The surface this binder covers on the 4-fold beta flower domain-containing protein is a patch of hydrophobic side chains, mostly on strands, bordered by loops and several acidic residues. The binder is a nanobody, numbered sequentially along its chain rather than by an antibody scheme. All structures and binding effects here, however plausible, are computed rather than measured.

Target sequence: MSFTFYSKIGSPIAYTEDACHIFLFTGKPVAYIDEDSIYNYNGKHLGFFEDGWIEDHDGFYLFFTKTATGGPDRAIQDIGPVKSEKSKIPDKNTKEPKPKKTENKETWSDLKWQQFFV

Starting nanobody: QVQLVESGGGLVQAGGSLRLSCAASGITFSRFSLAWYRQDPGKQRALVARITSNGMTDYDDSVKGRFTISRDNAKNTVHLQMNSLKPEDTAVYYCNADLRPFNLNYWGQGTQVTVSS

Co-folded model of the target and the binder:
Amino acid sequence: MSFTFYSKIGSPIAYTEDACHIFLFTGKPVAYIDEDSIYNYNGKHLGFFEDGWIEDHDGFYLFFTKTATGGPDRAIQDIGPVKSEKSKIPDKNTKEPKPKKTENKETWSDLKWQQFFV
Amino acid sequence: QVQLVESGGGLVQAGGSLRLSCAASGITFSRFSLAWYRQDPGKQRALVARITSNGMTDYDDSVKGRFTISRDNAKNTVHLQMNSLKPEDTAVYYCNADLRPFNLNYWGQGTQVTVSS
Repeated sequence: MSFTFYSKIGSPIAYTEDACHIFLFTGKPVAYIDEDSIYNYNGKHLGFFEDGWIEDHDGFYLFFTKTATGGPDRAIQDIGPVKSEKSKIPDKNTKEPKPKKTENKETWSDLKWQQFFV
Repeated sequence: QVQLVESGGGLVQAGGSLRLSCAASGITFSRFSLAWYRQDPGKQRALVARITSNGMTDYDDSVKGRFTISRDNAKNTVHLQMNSLKPEDTAVYYCNADLRPFNLNYWGQGTQVTVSS
């Protein structure tokens, strides 16, 4: 089961093959999915994931998947690069407490993907 | 192709027990929220029991203490143990798998449970 996370302009940024671990196309593991939440391996809460959309903490959209519904217009999904060999997935540090989810704004975030995947 | 297949339904006398099973192909249940729904003729499907990927359960009040939902991620199955069955438990029971972040939602074909008095 494979999903690509596309930016506002339809660029393939990251992917998951197990619905849990998120990799850059360079093979770097950058985050994991826990229910409706996205964490990095240091345990920092990065954002929310719901209805095919990854959101920042202010309720703005950064990424969509092929199964996204609603939200702003999505660009045509670009063909991604070949997936490089995956690096070892780090051990997960203790998660920070899940923050209260802000009401979804149903529009694009100003964050760049590098600012999201910290 | 994703497919959910229920089994274990049938005819049983009041006070009896049944164990429903649902097996998946084309998906791996481990990340999904799994549920059993029932449908009465002319009505919408109603939630009976739900179990999250982390093992937390939720039950309709009418079945608490009588039904137990469980999952076996290694076998890719979800089960409903139905004890102390009553005639009002008669319905078609559907397996459901939901992965809300990815907006995926799958249903089985349903299995008939009939409880005679």

At the start, the binder's CDR3 lies across the patch, with F102 against target F3, T16, A19, I33 and F49. CDR1 covers target M1, A19 and C20, and CDR2 reaches target E35. Each step edits the incumbent, the best design so far. Edited positions are always the binder's.

Step 1 combines T52S, N54S and N103R. T52 has no steady contact, N54 hydrogen-bonds to target E35, and N103 packs against target D51 and hydrogen-bonds to T69 and the T67 backbone. The edits leave an equally good binder, as predicted. S52 stays clear, S54 only grazes E35, and R103 keeps the T67 bond while lying along D51, T67 and T69. The lost hydrogen bonds appear dispensable or compensated.

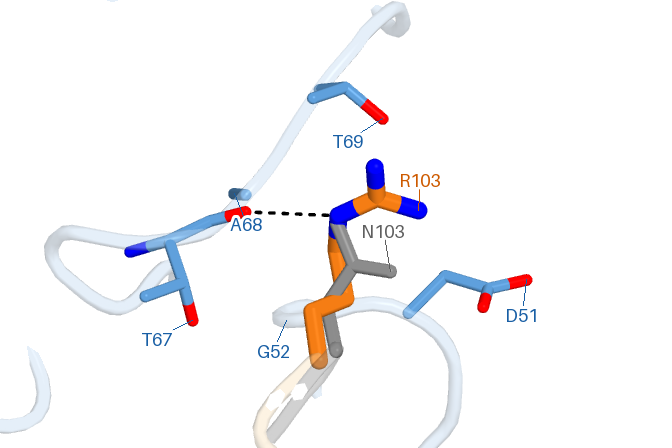
N103R near target D51, T67 and T69, with the old side chain gray, the new one orange and target residues blue. Here and below, any dashes link polar atoms that lie close in one sampled model; the text follows the consensus of the predictions, so the two can differ.

Step 2 tries I27R, F102W and L104H. I27 touches target M1, F102 sits in the hydrophobic patch, and L104 rests on target F3. Bearing these substitutions, the binder is predicted to bind far less strongly. No reliable pose emerges. Added polarity or tryptophan's bulk could be responsible.

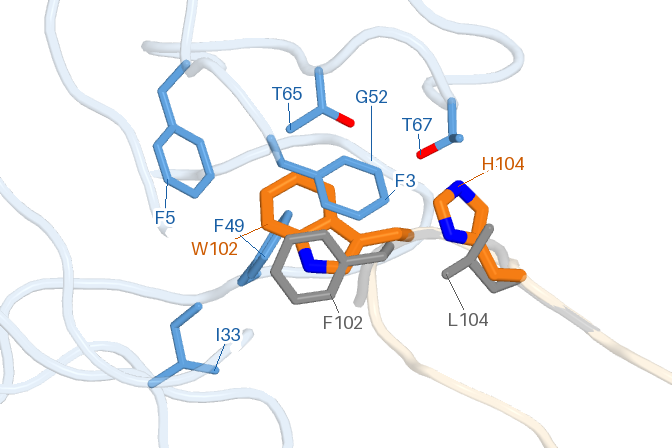
F102W and L104H, laid onto the incumbent's pose, near target F3, F5, I33 and F49.

Step 3 makes N103R alone, replacing the asparagine beside target D51, T67 and T69. The prediction is roughly parity. Arginine again keeps the T67 backbone bond, and its long side chain may repay the lost T69 bond through packing. The starting design remains the incumbent.

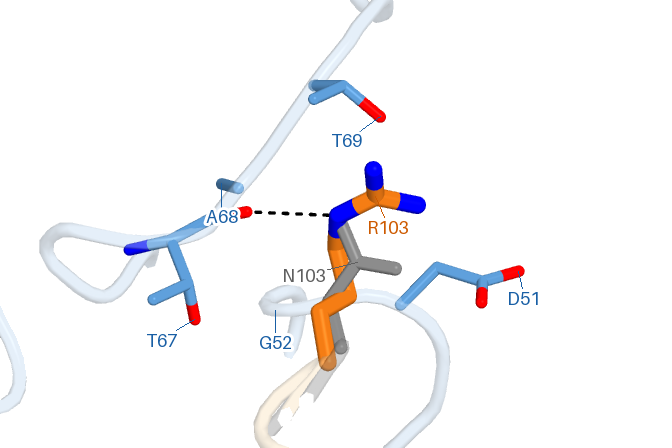
N103R beside target D51, T67 and T69.

Step 4 brings P101R, F102W and N103S. P101 rests on target F49 and shares a backbone hydrogen bond with G52, while F102 and N103 both bond to T67. The variant's predicted affinity drops sharply. Its pose is uncertain, perhaps because three consecutive contact residues change together.

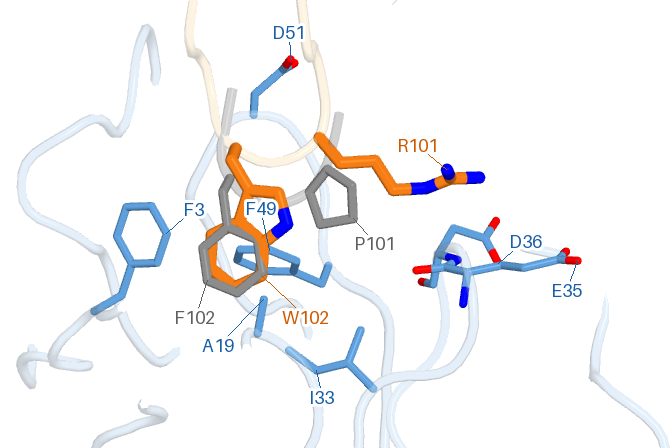
F102W and P101R near target F3, I33, E35 and F49.

Step 5 joins T28P and R31M with N103R. T28 makes no lasting contact, R31 lies on target A19 and C20 and bonds to the I33 backbone, and N103 still borders T67. This variant should bind more avidly than the incumbent, and it takes over. P28 now packs against target M1 and D18, and M31 keeps A19 and C20 without the hydrogen bond, while binder F32 leaves M1. R103 behaves as before. Since N103R alone is neutral, the gain probably comes from the CDR1 pair and its nonpolar packing.

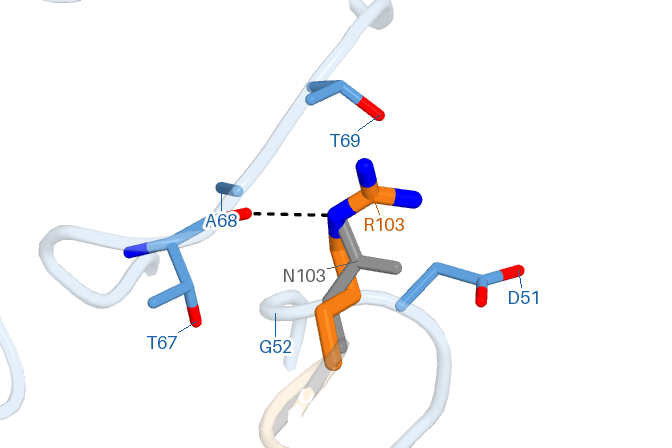
N103R with target D51, G52, T67 and T69.

Step 6 is P101E. In the incumbent, this proline touches target F49 and makes backbone bonds with D51 and G52. The way I read the prediction, P101E is a large loss for binding. Glutamate keeps F49 and G52 and reaches E35, but the D51 bond goes, as does binder N54's bond to E35, and CDR1 shifts. Losing proline's rigidity probably hurts, and a negative charge among acids may add to the cost.

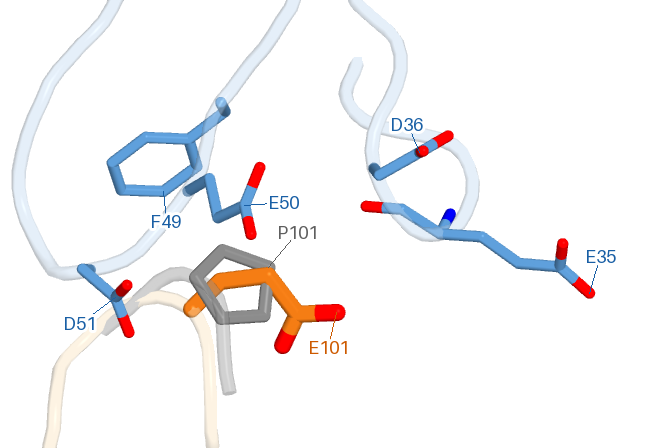
P101E near target E35, F49, E50 and D51.

Step 7 tests S53H, F102L and R103Y. S53 skims target E35, F102 now also reaches target F5, and R103 lines D51, T67 and T69. The edits leave a much weaker binder in the prediction. It cannot be placed with confidence. Leucine may underfill the phenylalanine's site, though the other edits could contribute.

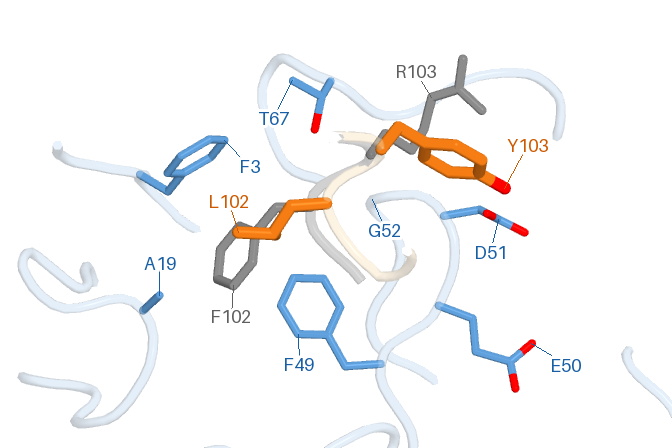
R103Y and F102L, laid onto the incumbent's pose, near target F3, F49, D51 and T67.

Step 8 introduces N54H, M56I and R100K. N54 bonds to target E35, M56 has no stable contact, and R100 by now only brushes target D51. With these substitutions, the binder is expected to bind more strongly, and all three carry forward. H54 hydrogen-bonds to target D34 and packs against E35, while I56 and K100 remain as peripheral as their predecessors. Histidine engaging both acids is the likeliest explanation, but no variant isolates it.

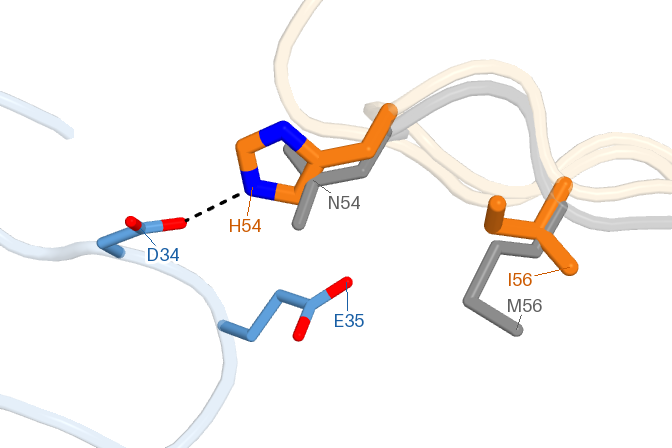
N54H and M56I with target D34 and E35.

Step 9 is L99N, at a leucine that scarcely reaches target A19. The prediction is an affinity gain, and the variant becomes the incumbent. N99 has no steady contact itself, yet binder M31 gains target I33, S53 bonds to E35, and F102 gains T65. The benefit looks indirect, perhaps from the loops settling more closely.

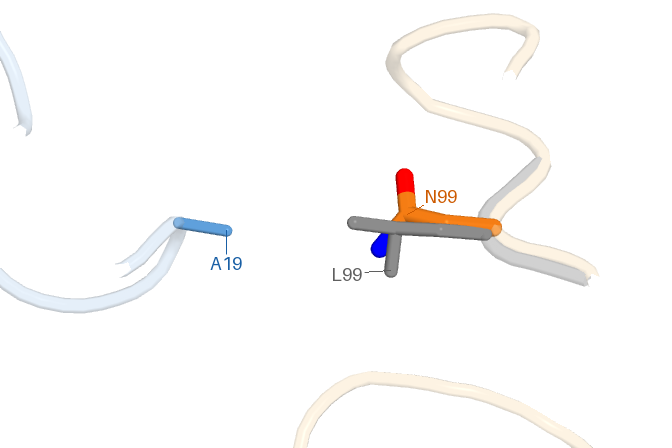
L99N near target A19.

Step 10 applies G26S, I27P and S53G. G26 and I27 lightly touch target M1, and S53 bonds to target E35. The variant's computed affinity decreases greatly. P27 packs against M1, but S26 and G53 hold no contacts, P28 loses M1 and D18, and M31 loses C20. A reshaped CDR1 and the missing serine bond are both plausible causes.

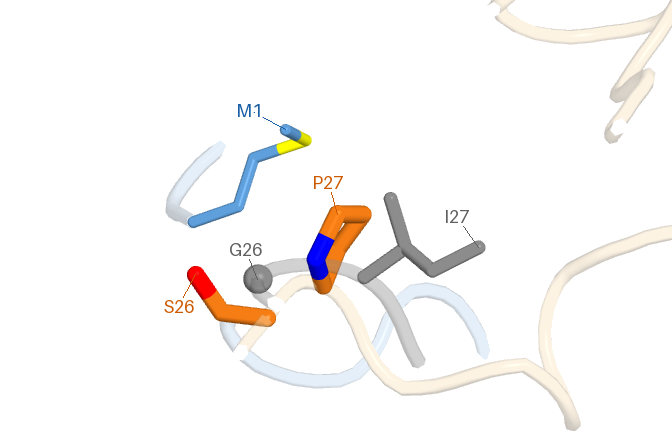
I27P and G26S near target M1.

Step 11 combines P28S, F102P and L104T. P28 covers target M1, D18 and A19, F102 occupies the central patch, and L104 covers target M1 and F3. This binder should bind far less avidly than the incumbent. No dependable pose is found, plausibly because nonpolar surface shrinks at three contact sites.

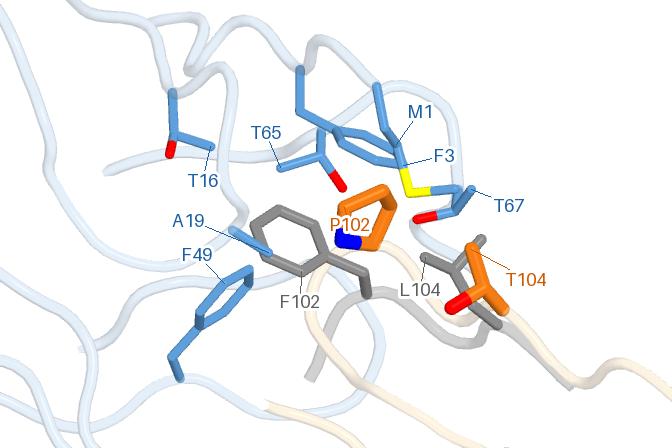
F102P and L104T, laid onto the incumbent's pose, near target M1, F3, F49 and T67.

Step 12 makes S53T, F102Y and L104F, at the residues facing target E35, the central patch, and M1 and F3, respectively. As I see the prediction, this is a heavy loss for binding. T53 and F104 retain their predecessors' contacts. Y102 adds a bond to the target's A19 backbone but loses F5, T16 and T65, and binder P28 leaves D18. The hydroxyl may keep the ring from seating fully, though tyrosine is not tested alone.

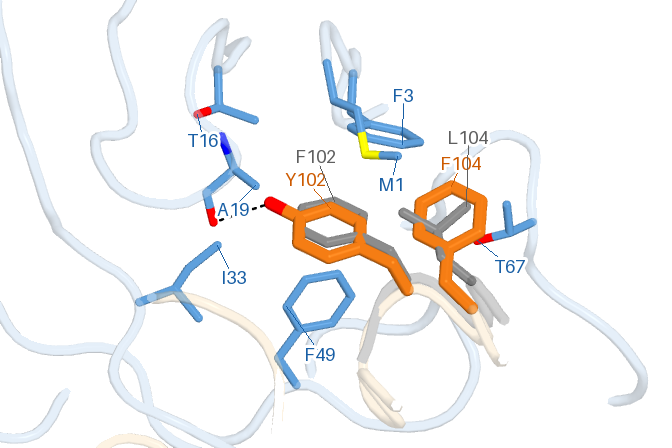
F102Y and L104F with target M1, F3, A19 and F49.

Step 13 is P28N, replacing the proline against target M1, D18 and A19. The edit leaves a far weaker binder by prediction. N28 makes no steady contact, and binder M31 loses target I33. Proline seems to supply both a packing surface and a useful loop shape.

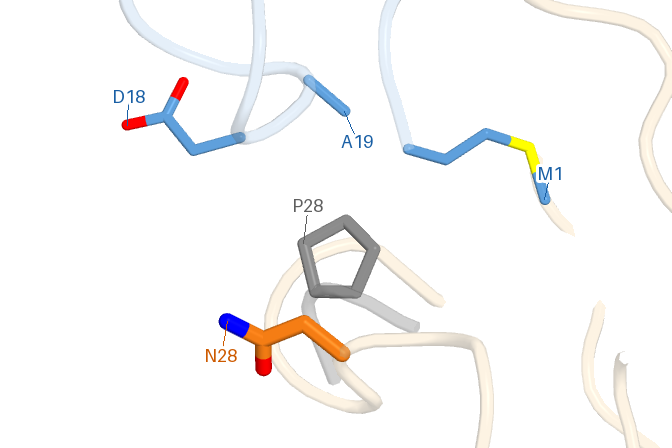
P28N near target M1, D18 and A19.

Step 14 tries S53I, P101I and F102L. S53 bonds to target E35, P101 to D51 and G52, and F102 fills the patch. So substituted, the binder is predicted to bind much less strongly. Its placement is unresolved. All three replacements are hydrophobic, which suggests that this property alone cannot replace shape and hydrogen bonding.

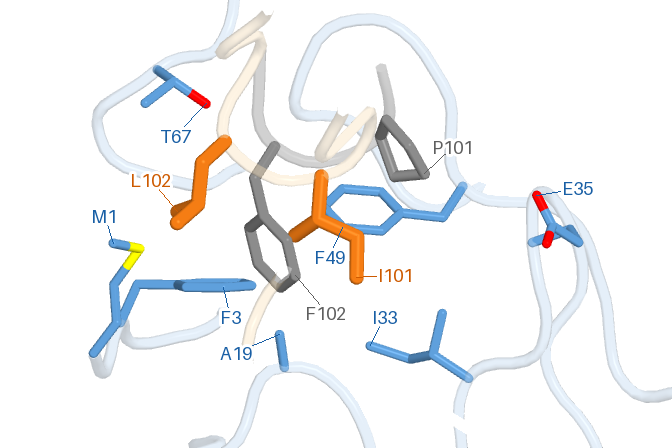
F102L and P101I near target F3, I33 and F49.

Step 15 brings M31S, P101R and R103S. M31 covers target A19, C20 and I33, P101 sits on F49, and R103 lies along D51, T67 and T69. A large affinity loss is predicted. S31 bonds to the target's D18 backbone. R101 keeps proline's contacts and adds E35, including a backbone bond, and K100 forms a salt bridge with E50. However, S103 hardly reaches the target, S53 loses E35, and L104 loses M1. The new polar contacts apparently cannot repay what is lost.

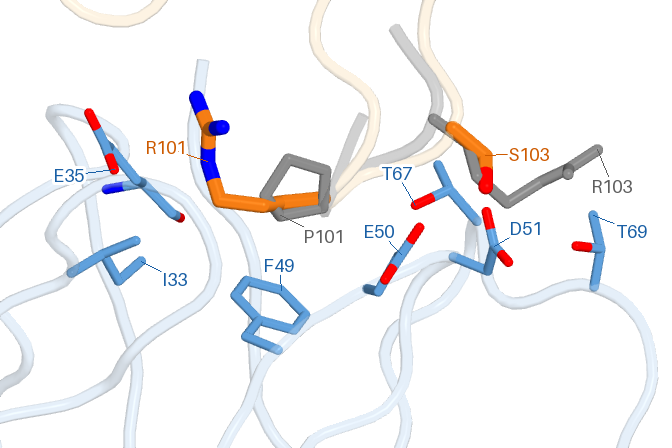
P101R and R103S near target E35, F49, D51 and T67.

Step 16 is L104N, at the leucine against target M1 and F3. The variant's modelled affinity falls steeply. N104 keeps M1 but loses F3, and binder M31 slips off I33. An amide is probably a poor partner for the aromatic ring that leucine covers.

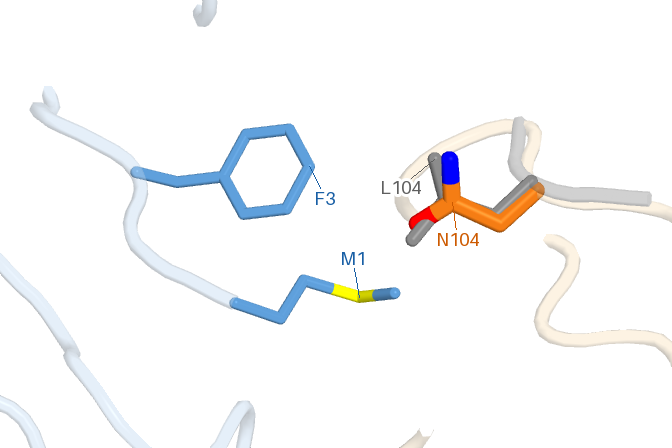
L104N with target M1 and F3.

Step 17 is P101V, again at the proline on target F49, D51 and G52. This binder should bind much less avidly than the incumbent. Valine keeps F49 and G52 but loses the D51 bond, while M31 leaves I33 and S53 leaves E35. Since uncharged valine also suffers, proline's backbone constraint is the likelier common explanation at this position.

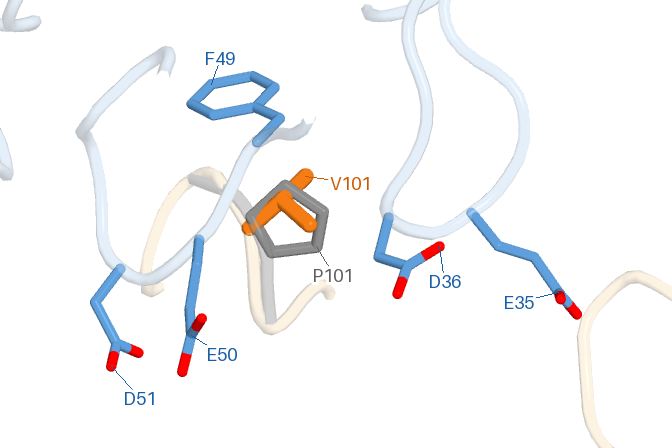
P101V near target E35, F49 and D51.

The best design is that of step 9, carrying T28P, R31M, N54H, M56I, L99N, R100K and N103R. It is predicted to bind far better than the start, with a confidently modelled interface.

Final nanobody: QVQLVESGGGLVQAGGSLRLSCAASGIPFSMFSLAWYRQDPGKQRALVARITSHGITDYDDSVKGRFTISRDNAKNTVHLQMNSLKPEDTAVYYCNADNKPFRLNYWGQGTQVTVSS

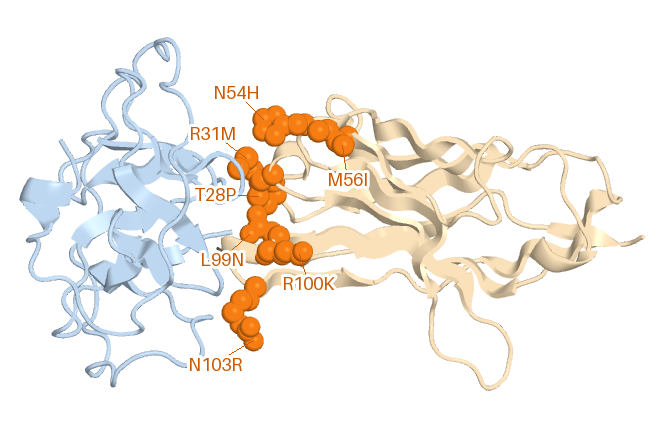
The final complex, with the target pale blue, the binder pale orange and side chains that differ from the start as orange spheres.

The predictions favor a binder built around F102, whose ring meets target F3, F5, T16, A19, I33, F49 and T65. Every variant replacing it fares much worse, though always alongside other edits. Single edits support proline at 101 against target F49, D51 and G52, leucine at 104 over M1 and F3, and proline at 28 against M1, D18 and A19. M31 supplies further nonpolar cover on A19, C20 and I33.

At the rim, the predictions favor hydrogen-bonding side chains, with S53 and H54 facing target E35 and D34. Position 103 accepts asparagine or arginine bonded to the T67 backbone, and asparagine beats leucine at 99. They argue against replacing either proline, making 104 polar, or trading close nonpolar packing for extra polar contacts.